Interviewer: What chemical problem does this site on the DUF3240 domain-containing protein pose?

Designer: It combines a strand edge, whose backbone offers hydrogen bonds, with a largely hydrophobic sheet face and a helix bearing aromatic side chains. A binder has to satisfy the polar edge while covering the oily surfaces beside it. All structures and outcomes here are computed from predicted interfaces, not measured.

Interviewer: The target sequence is: MKFVIIQSAEAYHHELEQIFRDIKINSYSELPVDGFMESADGNSDISNWFGSSKNPYRYFISFTFLDEEKADELLARVKAFNEETEGVSPLSAFISAIEKFV

The starting minibinder, 90 residues long, is: SGKGRYTFRFVHEEITLEVDAEIDDEDPEDMAQFIEDILDEHLSDAGPDMRKFAEDMAKAAREAETIQELLRALGLALDLALFAAAMRAQ

Computed backbone of the complex, before any changes:
Amino acid sequence: MKFVIIQSAEAYHHELEQIFRDIKINSYSELPVDGFMESADGNSDISNWFGSSKNPYRYFISFTFLDEEKADELLARVKAFNEETEGVSPLSAFISAIEKFV
Amino acid sequence: SGKGRYTFRFVHEEITLEVDAEIDDEDPEDMAQFIEDILDEHLSDAGPDMRKFAEDMAKAAREAETIQELLRALGLALDLALFAAAMRAQ
């Protein structure tokens, strides 16, 4: 069993939902988020990843539990989607193994 | 270049996660340490499953081979910290 966190840019959130439907992920929680980063010196490579103080990044964080097969399929679909939209990277995912539930 | 000063602000409804940092974004060890510090500060009182997830995320950050991997890990760590804050508000 795996615990999964996925980030999706607002403009591409519908496409994440389609991926969930295609691989039959039926249950997940999500939070809409407004995010941004400010840099004191105004120029930084890191600002390219988090948006700017004048243009906040709108996105969703999604969380779910998946078996290993679905988790691997999800990562493959996320990677393929990002490759098709290279330059924006609208989806991010991280997966961790879970030893116990209650 | 050297350490820079950053303010990260992530907002969900009434919940705001704001993190101020002085990090060298060209130094992978400094970035990985910052990621670990965020997770330790914001997830230290979480349940065992969430602490395990944070530990695995911190390990992945220390094993990252590129700055892009570190930036993704940082974004996800801040997302997890926001989620934990939102759960406490419930």
């Amino acid at each position: 069993m795996k615990f999964v966190i996925i980030q999706s840019a607002e403009a591409y959130h519908h496409e994440l939902e389609q991926i969930f439907r295609d691989i039959k992920i039926n249950s997940y929680s999500e939070l809409p988020v407004d995010g941004f980063m400010e840099s004191a010196d105004g120029n930084s490579d890191i600002s390219n990843w988090f948006g700017s103080s004048k243009n906040p990044y709108r996105y969703f964080i999604s969380f779910t539990f998946l078996d290993e097969e679905k988790a691997d399929e999800l990562l493959a679909r996320v990677k393929a989607f990002n490759e098709e939209t290279e330059g924006v990277s609208p989806l991010s995912a991280f997966i961790s193994a879970i030893e116990k539930f209650v | 270049s050297g350490k820079g000063r950053y303010t990260f602000r992530f907002v969900h409804e009434e919940i705001t996660l704001e993190v101020d940092a002085e990090i060298d974004d060209e130094d992978p060890e400094d970035m990985a340490q910052f990621i670990e510090d965020i997770l330790d500060e914001h997830l230290s009182d979480a349940g065992p499953d969430m602490r395990k997830f944070a530990e695995d995320m911190a390990k992945a950050a220390r094993e990252a081979e590129t700055i892009q991997e570190l930036l993704r890990a940082l974004g996800l760590a801040l997302d997890l910290a926001l989620f934990a804050a939102a759960m406490r508000a419930q």

Each round makes a substitution in the template, the best binder so far. What does K52I do in helix 2?

Designer: It is predicted to be harmless. Lys52 only grazes target Ser96 and Ala97, while isoleucine rests against target Glu99. The exchange offers no advantage, so lysine stays.

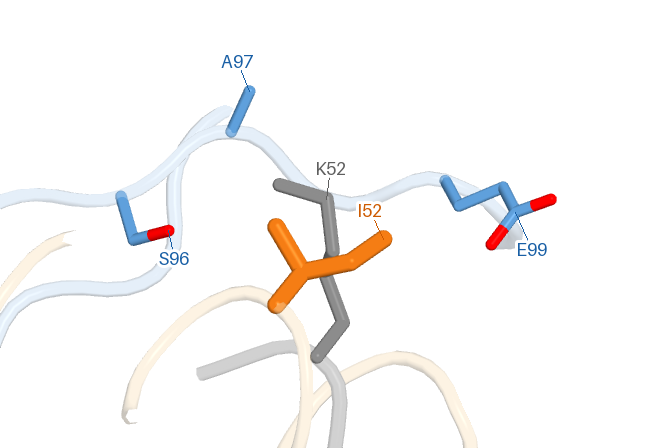
K52I, with the old side chain gray, the new one orange, and target Ser96, Ala97 and Glu99 blue. The close-ups each come from a single predicted structure, whose polar contacts are dashed; only those that persist from model to model count as bonds in the text.

Interviewer: And R72M, in helix 3?

Designer: It scores level with the template, which stands. Methionine keeps arginine's contact with target Trp49, but trades a hydrogen bond to target Ser89 for packing against Ser92.

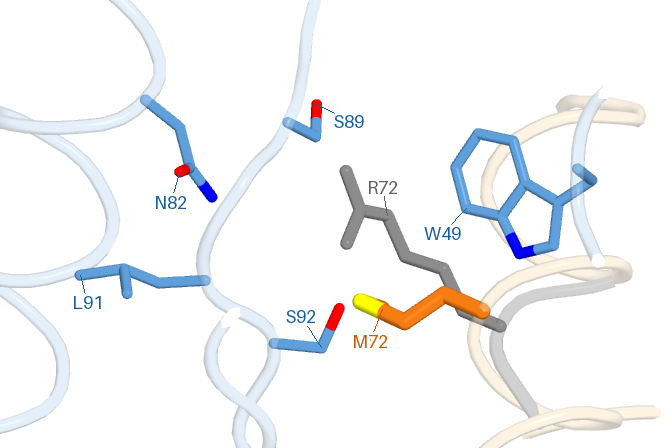
R72M with target Trp49, Ser89 and Ser92.

Interviewer: What about L82W, further along that helix?

Designer: It is predicted to bind worse, so leucine stays. Leu82 sits against target Val33. The variant cannot be placed reliably, so crowding by the large ring is only a possible explanation.

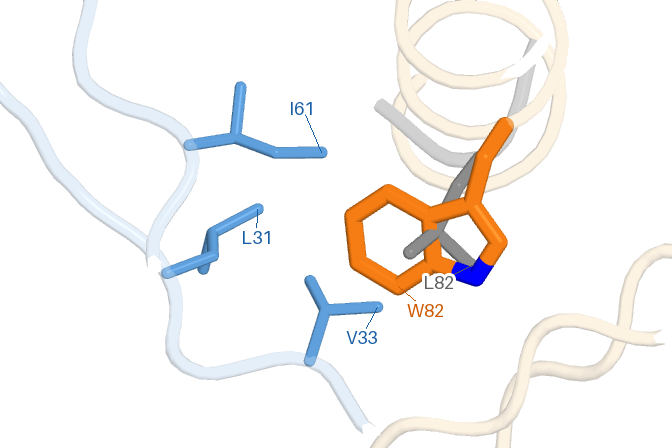
L82W with target Leu31, Val33 and Ile61.

Interviewer: How does M57R fare in helix 2?

Designer: It is expected to be a far weaker binder and is dropped. Met57 lies against target Phe94. Burying a charge there could be costly, though the variant's modelled arrangement is too uncertain to confirm that.

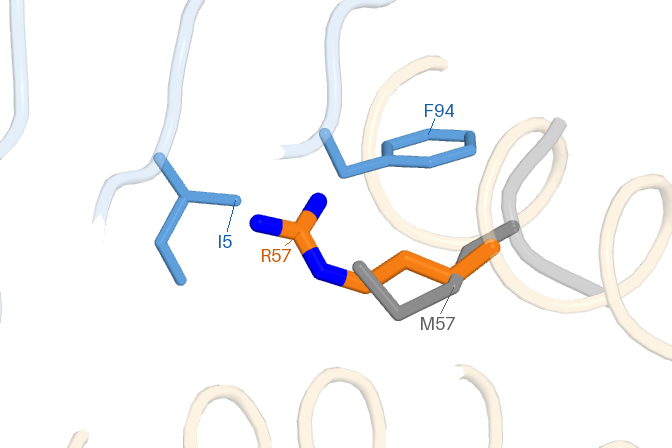
M57R laid onto the template's pose, with target Ile5 and Phe94.

Interviewer: D79I removes a charge from helix 3. What follows?

Designer: It scores about the same, and aspartate remains. Asp79 hydrogen-bonds to target Tyr59 and touches Ile61. Isoleucine loses Tyr59 but meets target Gln7, Val33 and Ile61, while contacts shift elsewhere. Added packing may offset the missing bond.

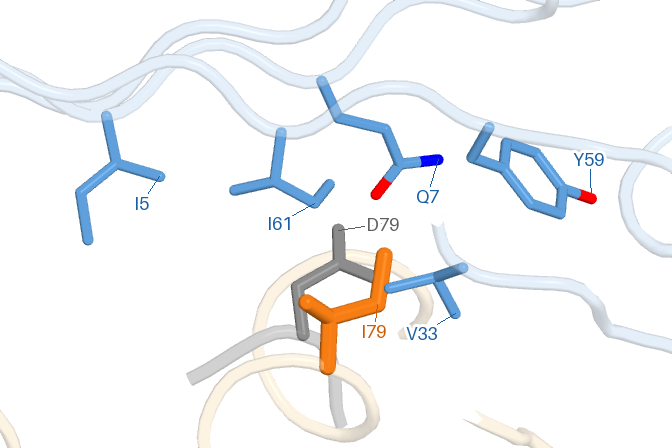
D79I with target Gln7, Val33, Tyr59 and Ile61.

Interviewer: And H12V, in strand 1?

Designer: It is expected to hurt, so histidine stays. His12 leans on target Leu31 and Pro32 and hydrogen-bonds to the Pro32 backbone. Valine's side chain cannot make that bond, a plausible cause, although the variant has no dependable structure.

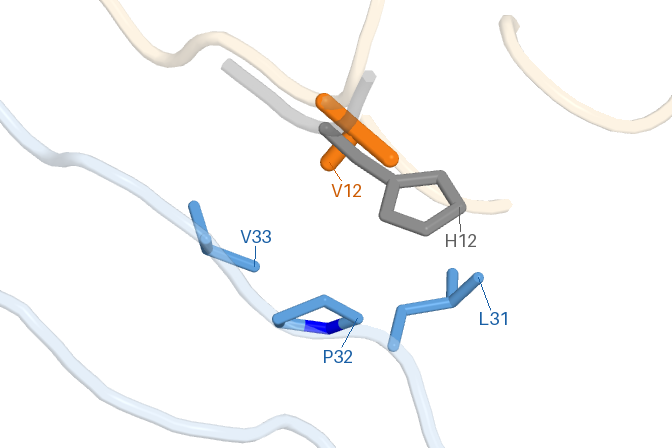
H12V with target Leu31, Pro32 and Val33.

Interviewer: What does A86V do in helix 3?

Designer: It is predicted to bind better and becomes the template. Alanine has no consistent target contact, whereas valine just reaches target Leu31. Binder Asp79 also gains a hydrogen bond to target Gln7, while binder Arg72 loses its bond to Ser89, so the benefit may be partly indirect.

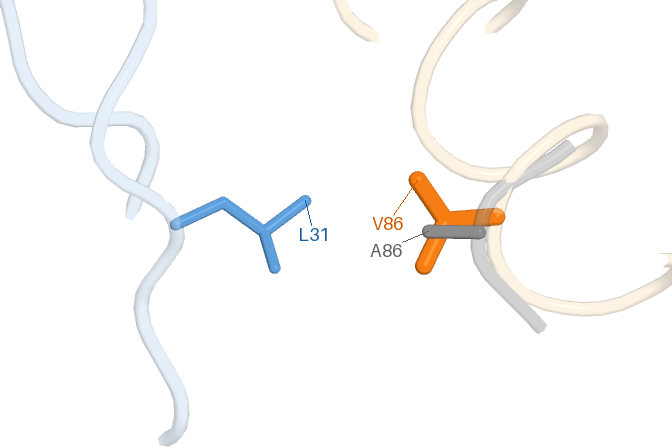
A86V with target Leu31.

Interviewer: What about D49M, in helix 2?

Designer: It is predicted to be harmless, but is not kept. Methionine retains aspartate's contact with target Ile98 and adds Phe65, to no evident benefit.

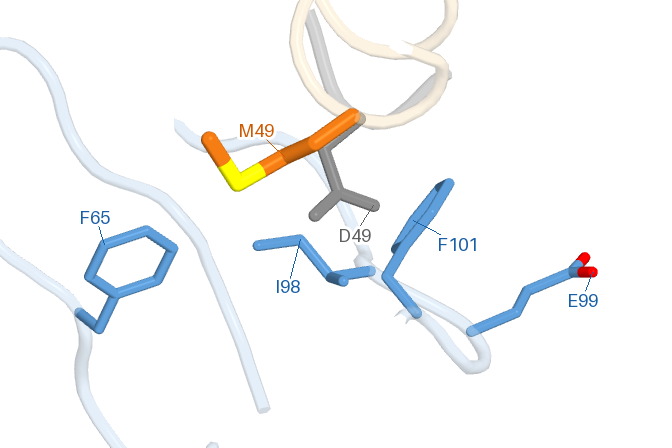
D49M with target Phe65 and Ile98.

Interviewer: And its neighbour, P48V?

Designer: It scores alongside the template, so proline stays. Neither side chain engages the target steadily, and binder Ala60 slips off target Phe94 without apparent cost.

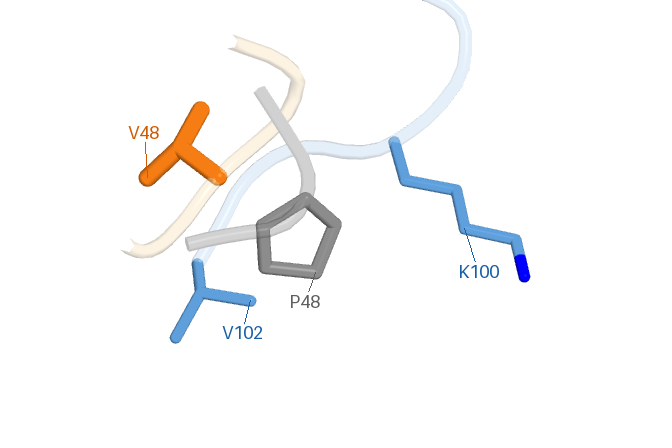
P48V, with the old binder laid onto the new pose, and target Lys100 and Val102.

Interviewer: How does M57W fare?

Designer: It is predicted to be harmful and is dropped. Tryptophan still meets target Phe94, but binder Asp56 loses both Phe94 and its hydrogen bond to target Ser96, and binder Phe10 leaves target Gly35. Taken with the arginine result, this suggests the position suits a nonpolar side chain of moderate size.

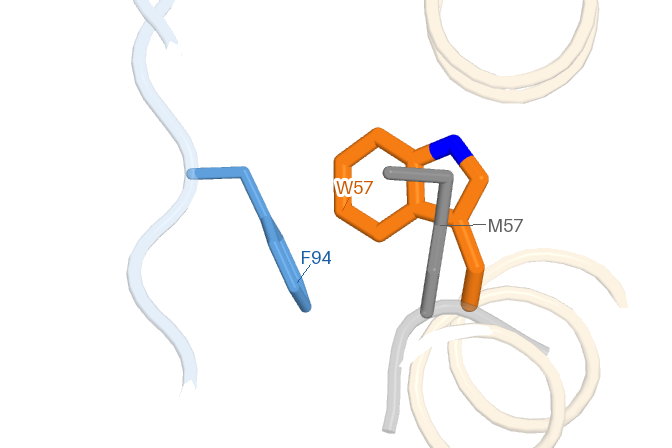
M57W with target Phe94.

Interviewer: What about K3R, in the loop before strand 1?

Designer: It is predicted to be neutral, and lysine remains. Lys3 only brushes target Asp41, and arginine finds no lasting partner. Elsewhere, binder Arg72 exchanges packing against target Ser92 for hydrogen bonds to Ser89 and the Leu91 backbone.

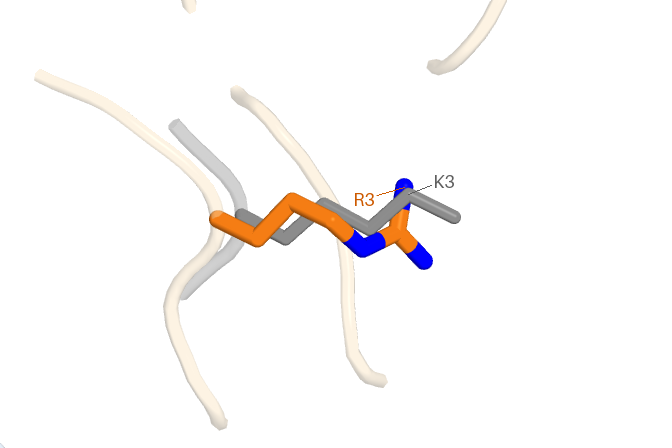
K3R, with no target residue near enough to draw.

Interviewer: And F10L, within strand 1?

Designer: It is expected to be a stronger binder and is carried forward. Phe10 touches target Val33, Gly35, Phe50 and Tyr59, while leucine keeps only Val33. However, binder Leu78 now meets target Phe50, and binder Arg72 meets target Trp49. The smaller side chain may let helix 3 settle against those aromatics.

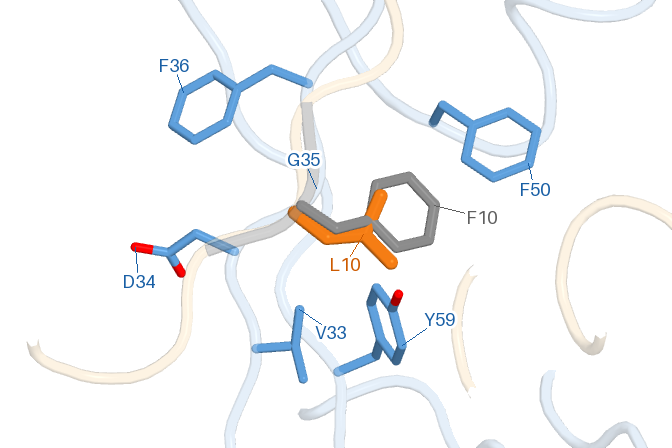
F10L with target Val33, Gly35, Phe50 and Tyr59.

Interviewer: What does F83I do in helix 3?

Designer: It scores above the template and replaces it. Phe83 rests on target Phe63; isoleucine holds that contact and adds target Ile5 and Ile61. Binder Leu80 takes over from Leu76 against Ile5, and binder His12 loses its packing against target Pro32. A branched chain seems to fit this hydrophobic sheet better than a flat ring.

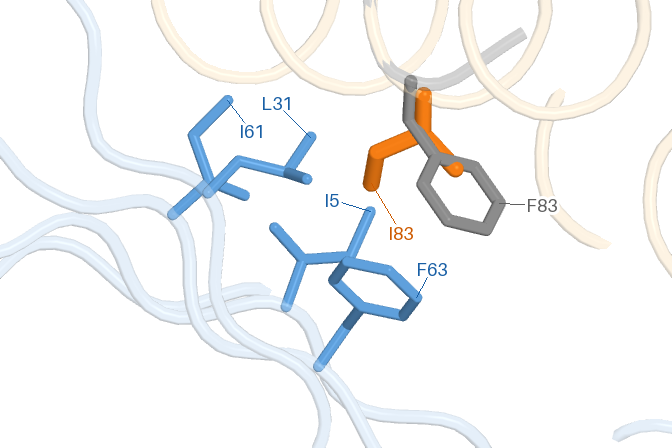
F83I with target Ile5, Ile61 and Phe63.

Interviewer: How does D49M fare on this template?

Designer: It is predicted to bind about as well, and is left out. The position moves from target Ile98 to Phe3 and Phe65, but binder Met50 loses Phe3 and binder Arg72 loses target Trp49. Gains and losses may cancel.

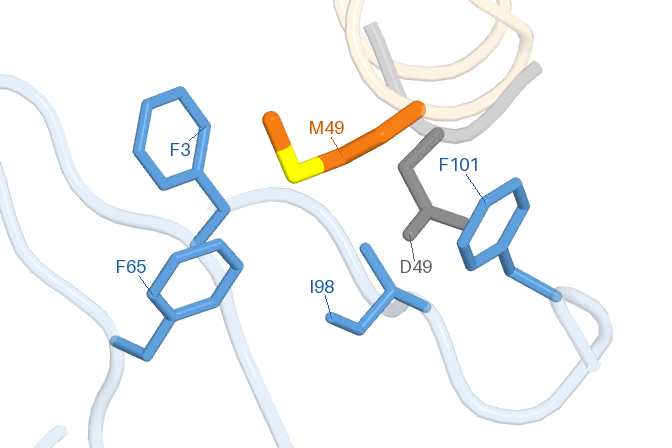
D49M with target Phe3, Phe65 and Ile98.

Interviewer: And Q68Y, in helix 3?

Designer: It is expected neither to help nor to hurt, so glutamine stays. Tyrosine lies against target Trp49, which Gln68 only skims. The contacts don't explain why that brings nothing.

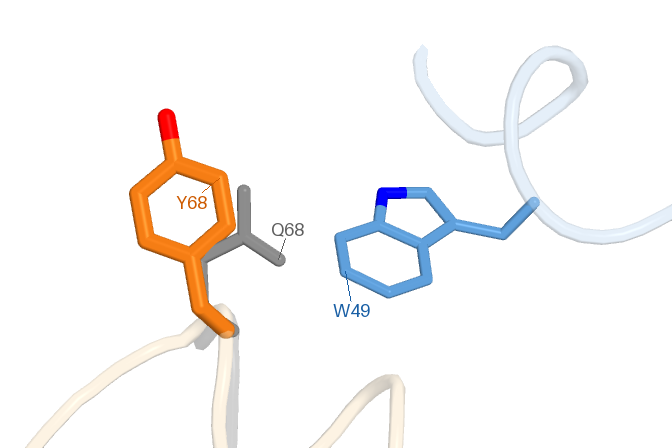
Q68Y with target Trp49.

Interviewer: What about R5S, in strand 1?

Designer: It is predicted to be harmless, though not adopted. Serine loses arginine's packing against target Ala40 but keeps the backbone hydrogen bond to it, which is probably what matters here.

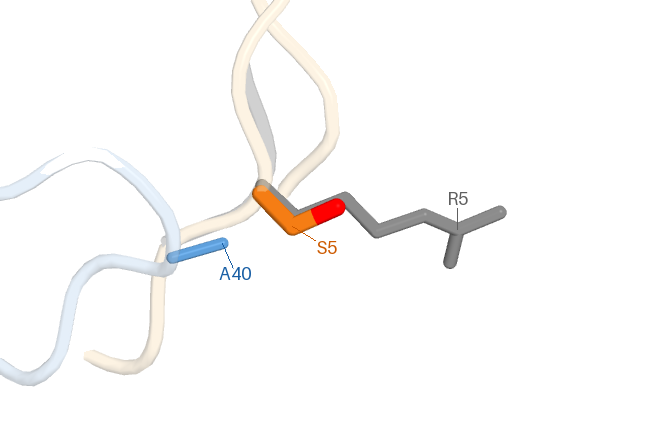
R5S with target Ala40.

Interviewer: What does F53V do in helix 2?

Designer: It is predicted to be helpful and joins the template. Valine keeps phenylalanine's contacts with target Phe3 and Ser96 but gives up Ile5 and Phe94. Binder Leu76 regains Ile5 as Ile83 leaves it, and binder Leu80 moves from Ile5 to Phe3. Binder Gln68 also gains target Trp49, while binder Ala60 loses Phe94. Removing the ring may let the helices seat more comfortably.

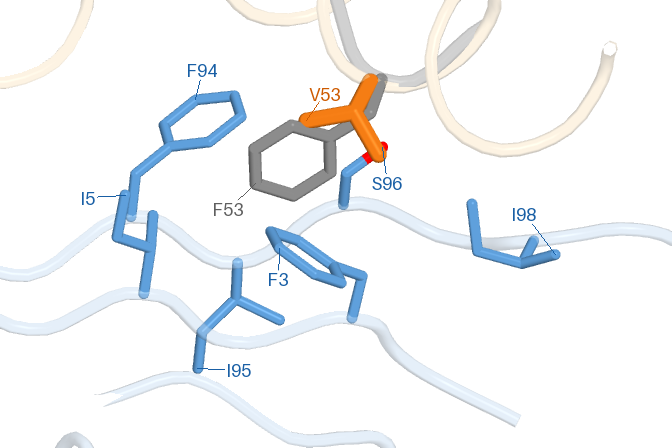
F53V with target Phe3, Ile5, Phe94 and Ser96.

Interviewer: And D49M, with binder Val53 in place?

Designer: It again scores level, so aspartate stays. Methionine adds target Phe65 to the Ile98 contact, and binder Ile83 recovers target Ile5, but binder Met50 and Leu80 both lose target Phe3.

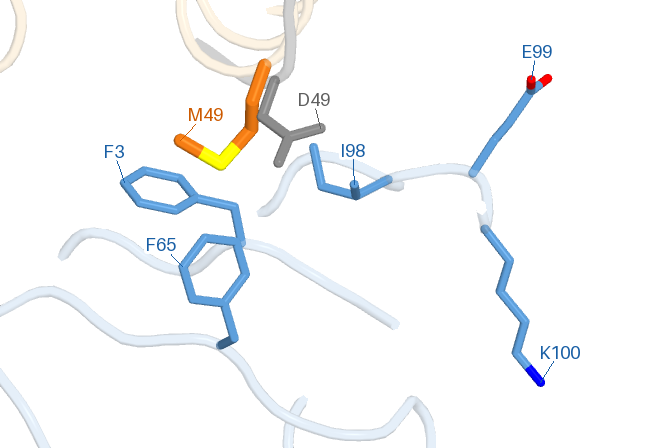
D49M with target Phe3, Phe65 and Ile98.

Interviewer: How does A73L fare in helix 3?

Designer: It is predicted to be neutral and is not kept. Ala73 has no stable target contact. Leucine reaches target Phe94, as binder Ala60 now does too, but binder Gln68 and Leu71 come away from target Trp49.

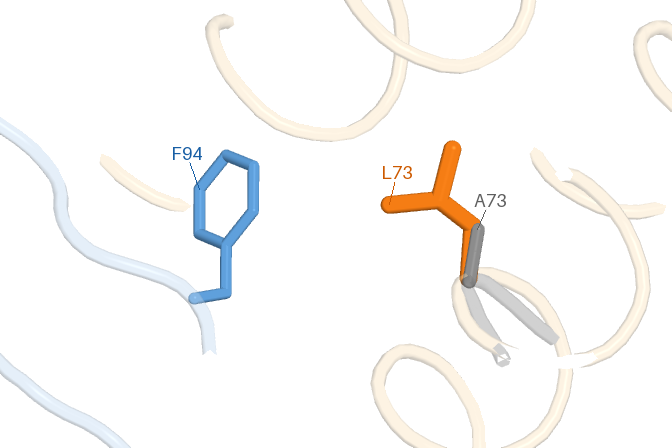
A73L with target Phe94.

Interviewer: Which design ranks highest overall?

Designer: F10L+F53V+F83I+A86V, which is predicted to bind far better than the start. Its sequence is: SGKGRYTFRLVHEEITLEVDAEIDDEDPEDMAQFIEDILDEHLSDAGPDMRKVAEDMAKAAREAETIQELLRALGLALDLALIAAVMRAQ

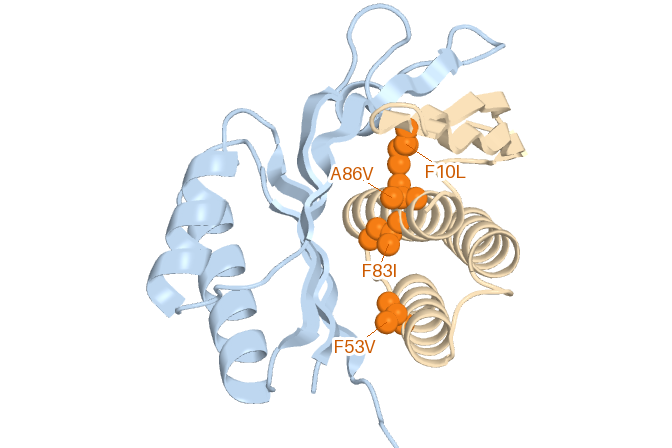
The final complex, with the target pale blue, the binder pale orange, and the side chains of F10L+F53V+F83I+A86V as orange spheres.

Interviewer: So what does this target want from a binder?

Designer: The predictions favor a strand paired with the target's edge. Binder Arg5, Thr7, Arg9 and Val11 make backbone hydrogen bonds to target Ala40, Glu38, Phe36 and Asp34, respectively. Polar side chains add to these: binder His12 bonds to the target's Pro32 backbone, Asp56 to target Ser96, and Asp79 to target Gln7 and Tyr59, although the starting design tolerates isoleucine at 79.

Against the sheet, they favor modest aliphatic side chains: binder Leu10 and Leu82 on target Val33, Val53 on target Phe3, Met57 on target Phe94, Ile83 on target Ile61 and Phe63, and Val86 on target Leu31. Binder Phe8 and the leucines at 71, 74 and 78 cover target Phe50.

They argue against phenylalanine at binder positions 10, 53 and 83, tryptophan at 57 or 82, valine at 12, and above all arginine at 57. Extra hydrophobic contact at 49, 52, 68 or 73 brings no predicted gain, so how the side chains fit together appears to matter more than how much each one touches.